# Mutating a minibinder against a rubrerythrin diiron-binding domain

Target, a rubrerythrin diiron-binding domain-containing protein from Planctomycetota: MPTHDSRPRAEDRPDAAQPLPDAAHGRGSDKLLAIGAYGETVAAYRYLVLAEKASREDHRRAFADMADEEQGHKQRLQKLLAELYPQADFVLTPEDKERVVTGPRVIDVRNEASVAAAMQMILDTERKTAAFYAEHARQMPTAALRALFRELAEEGAEHYQRLREIARDLGMSDS

Starting binder, 64 residues: MLIINLMGAKITLDQDGKKVKIKAEKDGKIKEQEIEIKNPDELLKEVFEDHMEVIVDIIFDALS

Structure prediction before any mutation:
């Protein structure tokens, strides 16, 4: 009976010694690019909805700028996915989507309470996407992709801060 | 047929069974795309869960 180290130094372990290029095993780095693009798409849409609802012009411009920035992030990720992984063939699972999105994709902005809830949902989503990019940056297979994920994590943190400032301007509280 | 107004664009979702025509129009510009959904009784859920990029891309193309 095996009492010792259950991991021999050996050679007959097909999963041993493999460098770990990723931890999210849908399709490795191709799936990580797709998950990121999904989150950026939802964020772009949500910022467009907030821009439409905004009563202050400076808030409207900030939301519209953030929507444009998220669309640009999505386009960069999708372009790289198509170029580097043209044969990728997968469907994102609900678990994949939850890594970069919190809550219903269609947000309710009909009144002040629903706008406050939507903004909190988007704040949570920005925190999730920044964490997603930061967590996976080192696992990307090229220096360019690692730098991209670090850049997107930093930009998500900037969006989080900008959105927090707008929430403060609107008098949103912890209640 | 469902109509969404967003950022001065009019987005129309015109459903025929599982086929959905998505149209965005603003300032004389029109962009259209057709998608297929799995459950025709869940139009909004499927479009925004799995095809939101079509809507976002059409909006940005119509705004450009």
């Amino acid at each position: 009976m095996p009492t010792h180290d259950s991991r021999p130094r050996a050679e007959d372990r097909p999963d041993a010694a493999q460098p770990l290029p990723d931890a999210a095993h849908g399709r490795g780095s191709d799936k990580l690019l797709a998950i990121g693009a999904y989150g950026e798409t939802v964020a772009a849409y949500r910022y467009l909805v907030l821009a439409e609802k905004a009563s202050r012009e400076d808030h409207r411009r900030a939301f519209a700028d953030m929507a444009d920035e998220e669309q640009g992030h999505k386009q960069r990720l999708q372009k790289l996915l198509a170029e580097l992984y043209p044969q990728a063939d997968f469907v994102l699972t609900p678990e994949d989507k939850e890594r970069v999105v919190t809550g219903p994709r269609v947000i309710d902005v009909r009144n002040e309470a629903s706008v406050a809830a939507a903004m909190q949902m988007i704040l949570d989503t920005e925190r999730k996407t920044a964490a997603f990019y930061a967590e996976h940056a080192r696992q990307m297979p090229t220096a360019a992709l690692r730098a991209l994920f670090r850049e997107l994590a930093e930009e998500g943190a900037e969006h989080y801060q900008r959105l927090r400032e707008i929430a403060r301007d609107l008098g949103m509280s912890d209640s | 047929m469902l109509i969404i107004n967003l950022m001065g664009a009019k987005i129309t979702l015109d459903q025929d069974g599982k086929k959905v025509k998505i149209k965005a129009e603003k300032d004389g510009k029109i962009k259209e795309q057709e998608i297929e959904i799995k459950n025709p009784d869940e139009l909004l859920k499927e479009v925004f869960e799995d095809h939101m990029e079509v809507i976002v891309d059409i909006i940005f193309d119509a705004l450009s």

The site is mostly helical. Target T41, V42, Y45, L48 and V49 offer a largely nonpolar surface, bordered by polar E52, Q71, K74 and Q78 and by a loop carrying R105 and V106. The binder meets it with its helix, the end of its first strand and the adjoining loop.

All structures here are models, so every effect on binding is a prediction, not a measurement. Each mutant is built on and compared with the reference, the best binder so far.

## Mutant 1: L6->F

Binder L6, on the first strand, rests against target Y45, L48, V49 and E52. Phenylalanine here is predicted to impair binding severely. The ring reaches the same residues, while binder E49 loses its salt bridge to target R105. The pocket may suit a branched side chain better than a larger, rigid one.

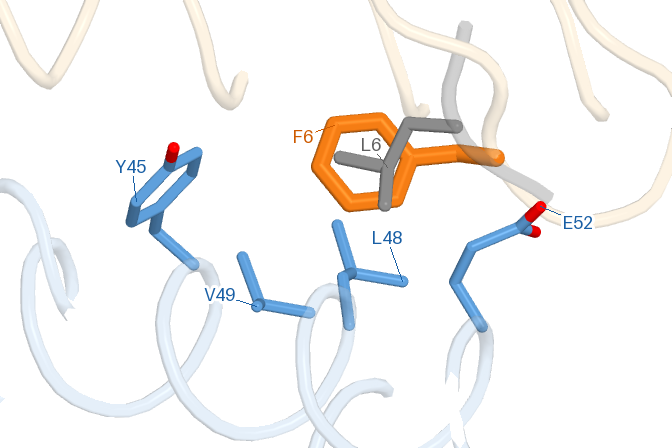
L6->F beside target Y45, L48, V49 and E52, with the old side chain gray, the new one orange and target residues blue. These views use one predicted model apiece and draw its polar contacts as dashes; the text goes by what most predictions agree on, which may be fewer bonds.

## Mutant 2: E49->R/F60->Y

Both positions lie in the binder helix. E49 forms salt bridges with target K97 and R105 and a backbone hydrogen bond to Y38, while F60 contacts target L48, A67, D68 and Q71.

The mutant scores far below the reference, and its placement on the target is unreliable. Arginine could repel the basic partners of E49, and the tyrosine hydroxyl could be awkward to bury. Either may be responsible.

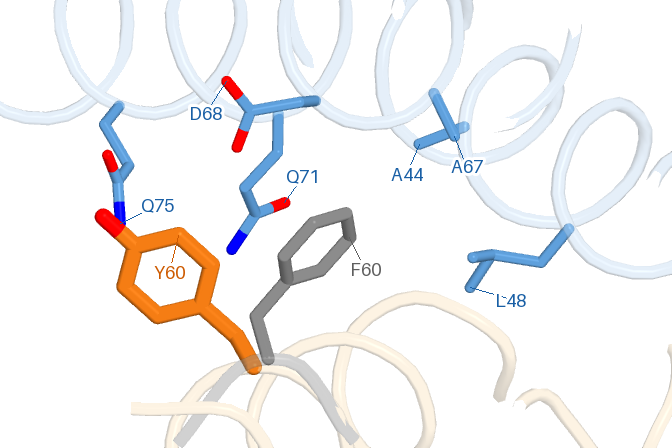
F60->Y overlaid on the reference pose, near target A44, L48, A67, D68 and Q71.

## Mutant 3: V56->A/F60->Y

Binder V56 sits in the helix against target T41 and Y45, one turn from F60. This pair is predicted to bind much worse, again without a trustworthy pose. Alanine probably leaves a gap, although tyrosine, shared with mutant 2, could account for both results.

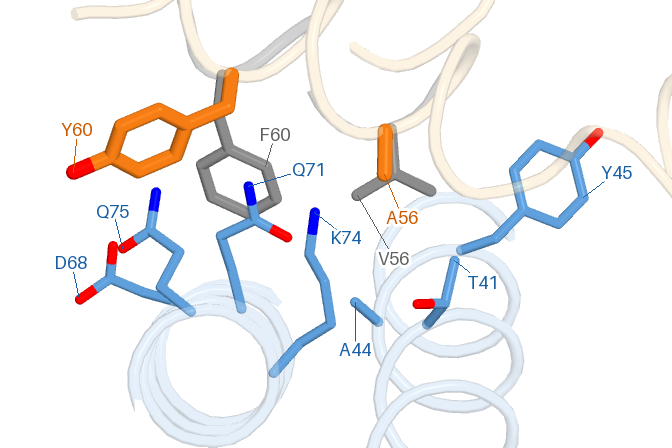
V56->A/F60->Y overlaid on the reference pose, near target T41, A44, Y45, D68 and Q71.

## Mutant 4: E49->P

Proline replaces the binder glutamate that pairs with target K97 and R105. Predicted binding falls sharply, and no dependable binding mode emerges. Proline removes the charge and lacks the amide hydrogen a helix needs, so the backbone may suffer too.

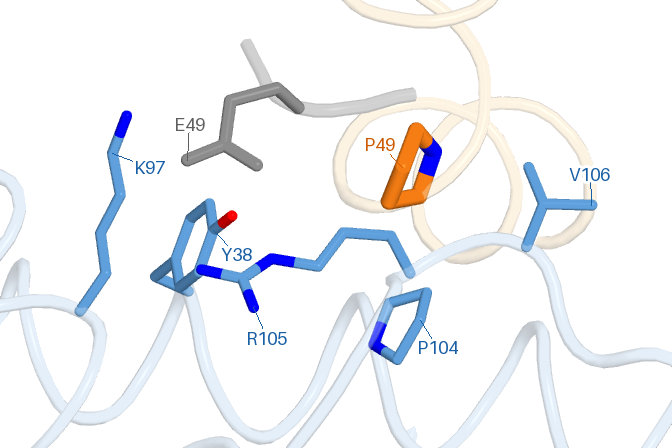
E49->P overlaid on the reference pose, near target Y38, K97, R105 and V106.

## Mutant 5: G8->H

Binder G8, in the loop after the first strand, only grazes target E52. Histidine is predicted to improve binding, and this mutant becomes the reference.

H8 makes hardly any contact either, but the helix shifts its grip. Binder F60 trades target D68 for A44, binder L63 replaces I59 against target L48, and binder E49 loses its salt bridge to target R105. A less flexible loop might seat the binder differently, though the contacts give no direct explanation.

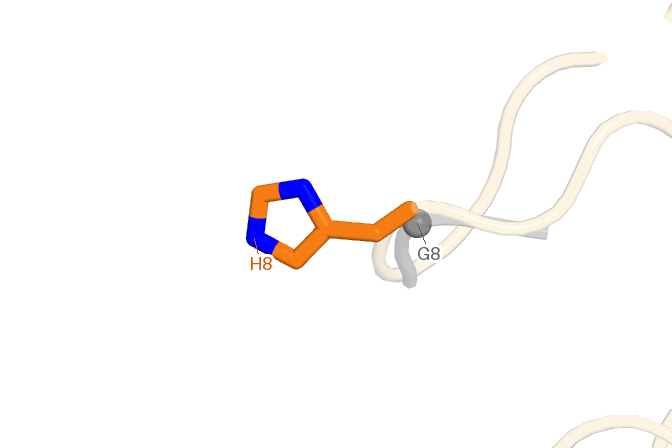
G8->H, with no target residue near enough to draw.

## Mutant 6: F60->H

Binder F60 now lies against target A44, L48, A67 and Q71. With histidine, the design scores far below the reference. H60 keeps only target Q71, and binder V56 and I59 lose target T41 and Y45, respectively. Salt bridges gained by binder E49 do not compensate. A smaller, polar ring seems unable to cover this mostly nonpolar patch.

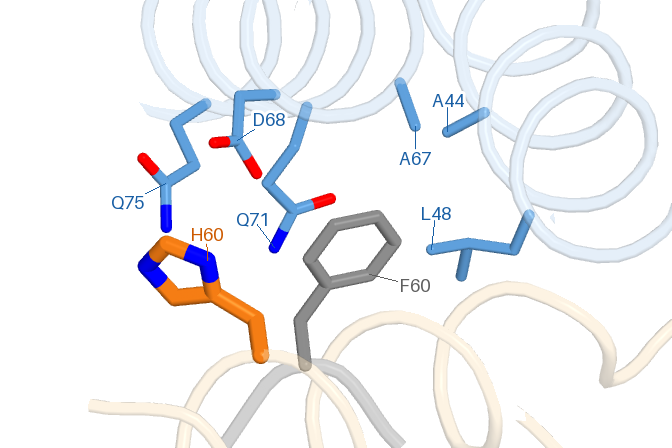
F60->H near target A44, L48, A67 and Q71.

## Mutant 7: K45->I/E46->G

Neither of these binder helix residues has a lasting contact with the target. The pair is predicted to bind better, and both mutations are carried forward.

I45 now packs against target V106, as does binder E49, while G46 stays out of contact. Binder E53 gains a backbone hydrogen bond to target K74, and binder E49 and D50 lose their links to target K97. Nonpolar packing on the target loop is a plausible reason, but neither mutation is tested alone.

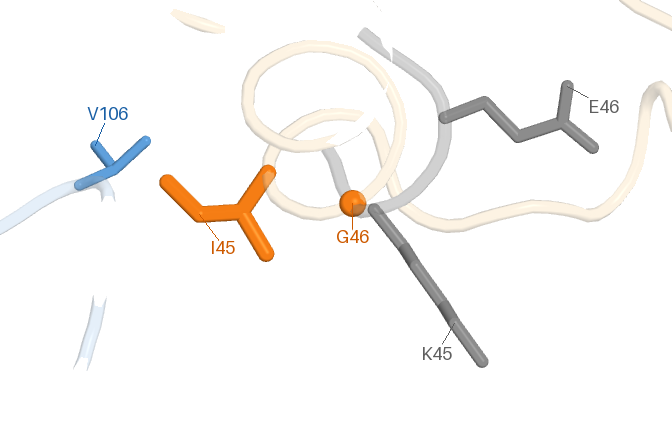
K45->I/E46->G near target V106, with the old binder overlaid on the new pose.

## Mutant 8: E53->L

Binder E53, in the helix, touches target T41 and has that backbone hydrogen bond to K74. Leucine leaves predicted binding essentially unchanged, so the reference stays. L53 packs against target T41 and K74, perhaps replacing polar interactions with comparable contact along the lysine's carbon chain.

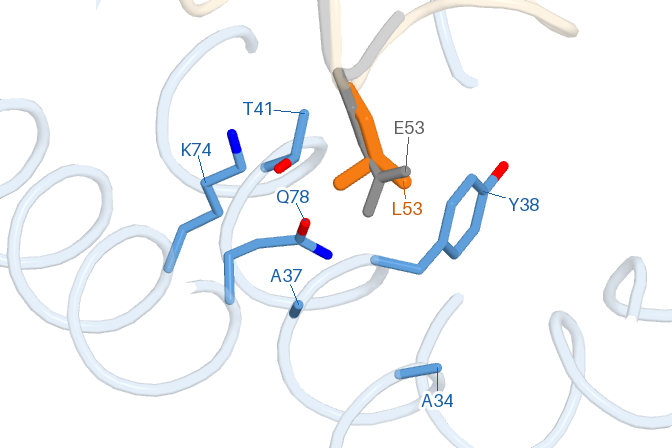
E53->L near target Y38, T41, K74 and Q78.

## Mutant 9: D57->E

Binder D57, a turn further along, hydrogen-bonds to target Q71 and forms a salt bridge with K74. The mutant scores level with the reference and is not kept. E57 preserves both interactions, and binder E49 gains a hydrogen bond to the backbone of target V106. The flexible partners of position 57 apparently accommodate either acid.

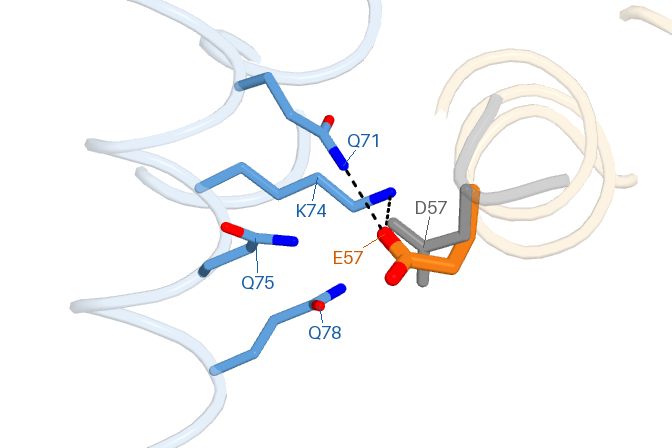
D57->E near target Q71, K74, Q75 and Q78.

## Mutant 10: I22->V/L43->N

Binder I22 is on the third strand and L43 in the loop before the helix, neither in steady contact with the target. Together the mutations are predicted to improve binding, giving a new reference.

Neither new residue engages the target. Binder E49 gains the hydrogen bond to the target V106 backbone, but that also appears in mutant 9 without benefit. The contacts leave this gain unexplained.

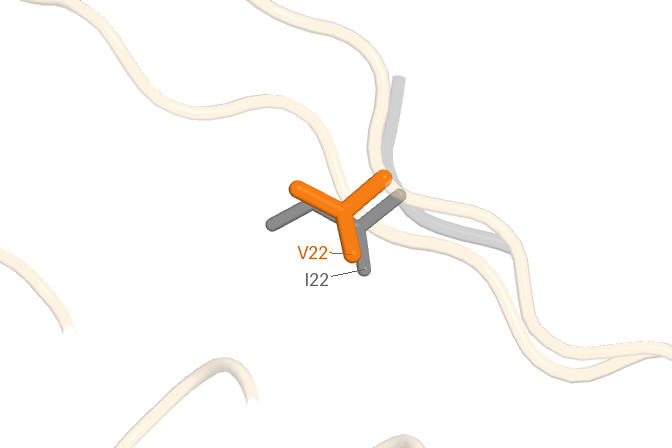
I22->V, with no target residue close enough to show.

## Mutant 11: E49->D/F60->M

Binder E49 now lies against target R105 and V106 and hydrogen-bonds to both backbones. F60 still covers target A44, L48, A67 and Q71. The mutant is predicted to bind worse.

D49 keeps contact with target R105 but bonds to Y38 and K97 instead of the loop backbone, and binder M52 loses target R105. M60 exchanges target A44 for D68. Aspartate may be too short and methionine a looser fit than the ring, with their shares unresolved.

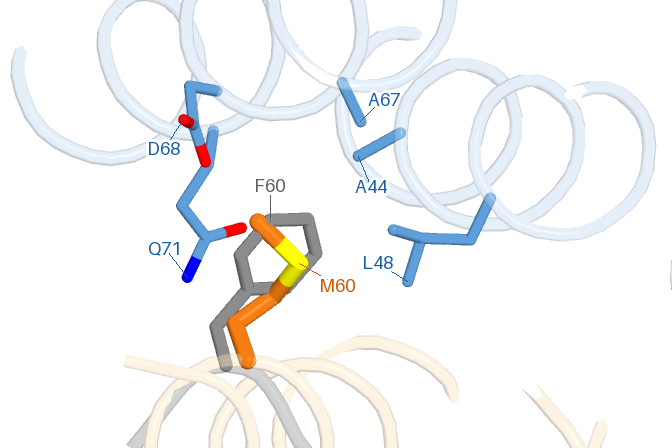
F60->M near target A44, L48, A67, D68 and Q71.

## Mutant 12: M7->D/H8->G

In the binder loop, M7 rests on target A51 and makes a backbone hydrogen bond to E52, which H8 merely brushes. This combination scores far below the reference.

D7 keeps both contacts and adds a salt bridge to target R60. However, binder L6 loses target E52, and binder V56 and I59 lose target Y45. An acid near target E52 may be unfavorable, and restoring glycine also undoes the gain of mutant 5.

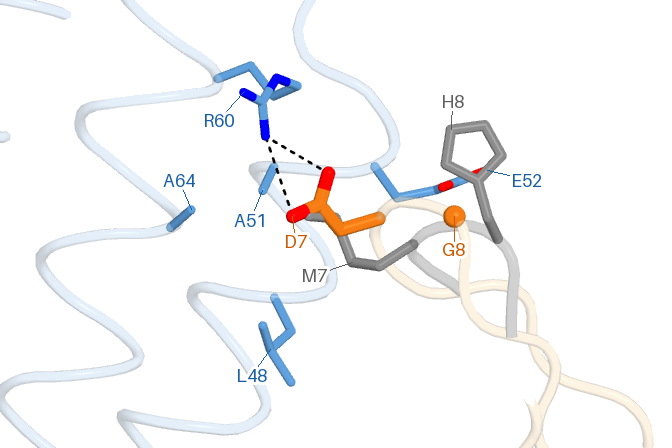
M7->D/H8->G near target L48, A51, E52 and R60.

## Mutant 13: M7->A/E49->V

These mutations shorten binder M7, which touches target A51, and binder E49, which bonds to the target loop. They are predicted to impair binding heavily.

Binder A7 keeps its backbone bond but loses target A51, and binder V49 only packs against target R105. Binder I45 and E53 also lose target V106 and Q78, respectively. Both ends of the interface probably loosen.

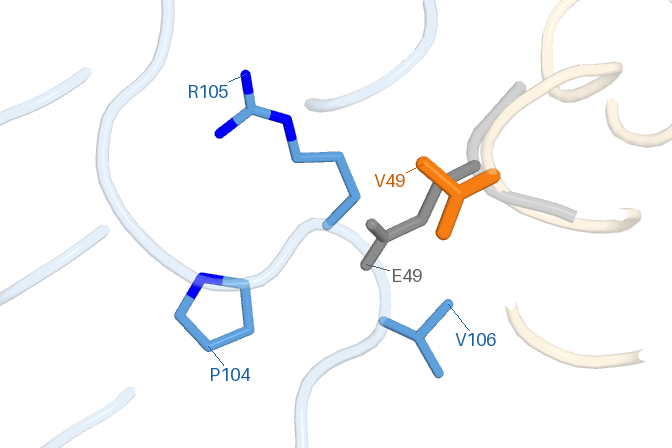
E49->V near target P104, R105 and V106.

## Mutant 14: E49->D/V56->L

Binder E49 holds the backbone of target R105 and V106, and V56 sits on target T41 and Y45. The mutant is predicted to bind far worse.

D49 turns to target Y38 and K97 as in mutant 11. L56 adds target A44, but binder I59 loses target Y45 and binder M52 loses target R105. Leucine may crowd the interface, compounding the loss of the loop hydrogen bonds.

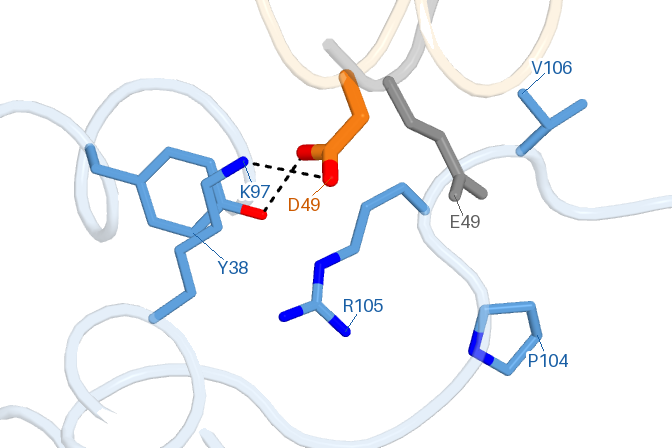
E49->D near target Y38, K97, R105 and V106.

## Mutant 15: L6->F

Binder L6 still touches target Y45, L48, V49 and E52 in the current reference. Phenylalanine again scores far below leucine. It keeps those partners, but binder M7 loses target A51 and E52, and binder I45 loses target V106. In both backgrounds, the ring seems to fit at the expense of contacts elsewhere.

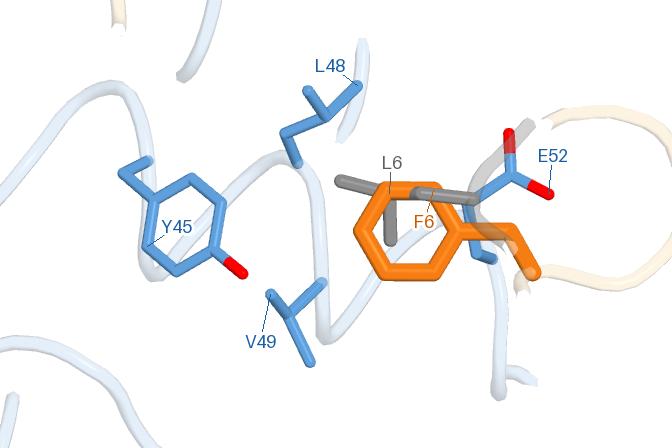
L6->F near target Y45, L48, V49 and E52.

## Mutant 16: F48->I/V56->L

Binder F48, in the helix, spans target Y45 and V106, while V56 meets target T41 and Y45. The prediction is weaker binding.

I48 keeps both partners and L56 adds target A44 and Q71, yet binder E49 loses its hydrogen bonds to the target loop. The altered side chains may displace the helix, so broader contact need not mean a better fit.

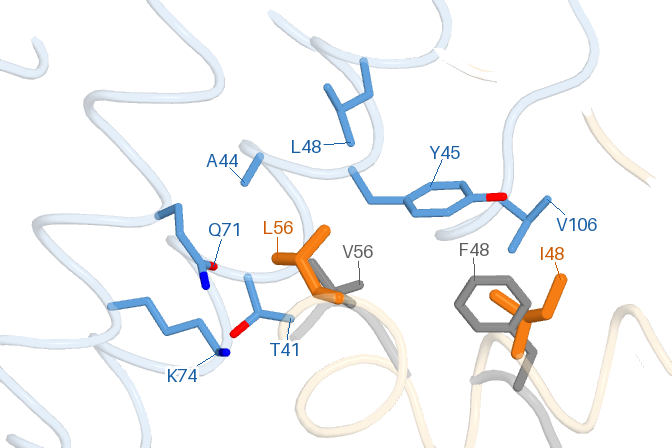
F48->I/V56->L near target T41, A44, Y45, Q71 and V106.

## Mutant 17: M7->V/F48->I

Branched side chains replace binder M7, at target A51 and E52, and binder F48, at target Y45 and V106. Predicted binding is much worse.

V7 packs on target E52 but loses A51 and the backbone hydrogen bond. I48 keeps only target V106, and binder L6 also loses target Y45. Weaker coverage of that tyrosine may contribute, though the two mutations cannot be separated.

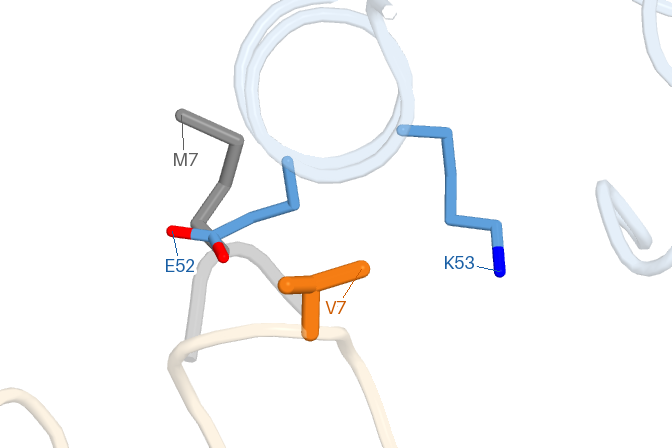
M7->V near target E52 and K53, with the old binder overlaid on the new pose.

## The final design

Mutant 10 is the best overall, carrying G8->H/I22->V/L43->N/K45->I/E46->G. It is predicted to bind far better than the starting binder, with a confidently modeled interface.

Final binder: MLIINLMHAKITLDQDGKKVKVKAEKDGKIKEQEIEIKNPDENLIGVFEDHMEVIVDIIFDALS

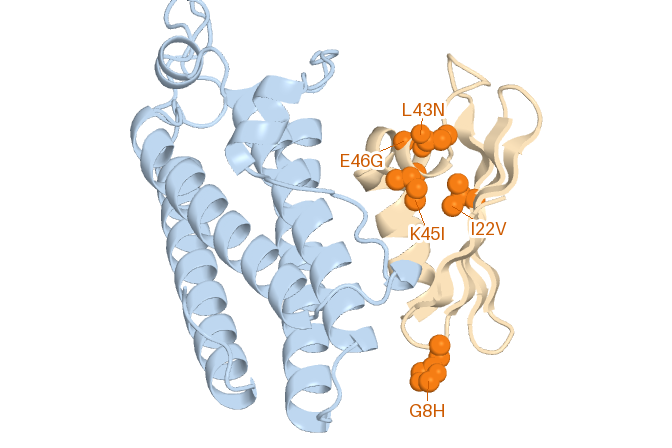
The final complex, with the target pale blue, the binder pale orange and side chains that differ from the start as orange spheres.

## What the target wants

The predictions favor a closely fitted nonpolar face. Binder L6, F48, M52, V56 and I59 surround target Y45, while binder L6, F60 and L63 cover target L48. The clearest preferences are leucine over phenylalanine at 6 and phenylalanine over histidine at 60. Paired mutations also support keeping M7, F48 and V56, and avoiding tyrosine or methionine at 60.

At the target loop, the models favor binder E49, long enough to hydrogen-bond to the backbone of target R105 and V106, with nonpolar I45 nearby. Every mutant replacing E49 scores lower, though only proline is tested alone. Near target K74 there is more freedom: binder position 57 accepts either acid, and 53 accepts glutamate or leucine.

Away from direct contact, the predictions favor binder H8 and the V22/N43 pair. They discourage adding bulk or salt bridges at the cost of the packing around target Y45 and L48.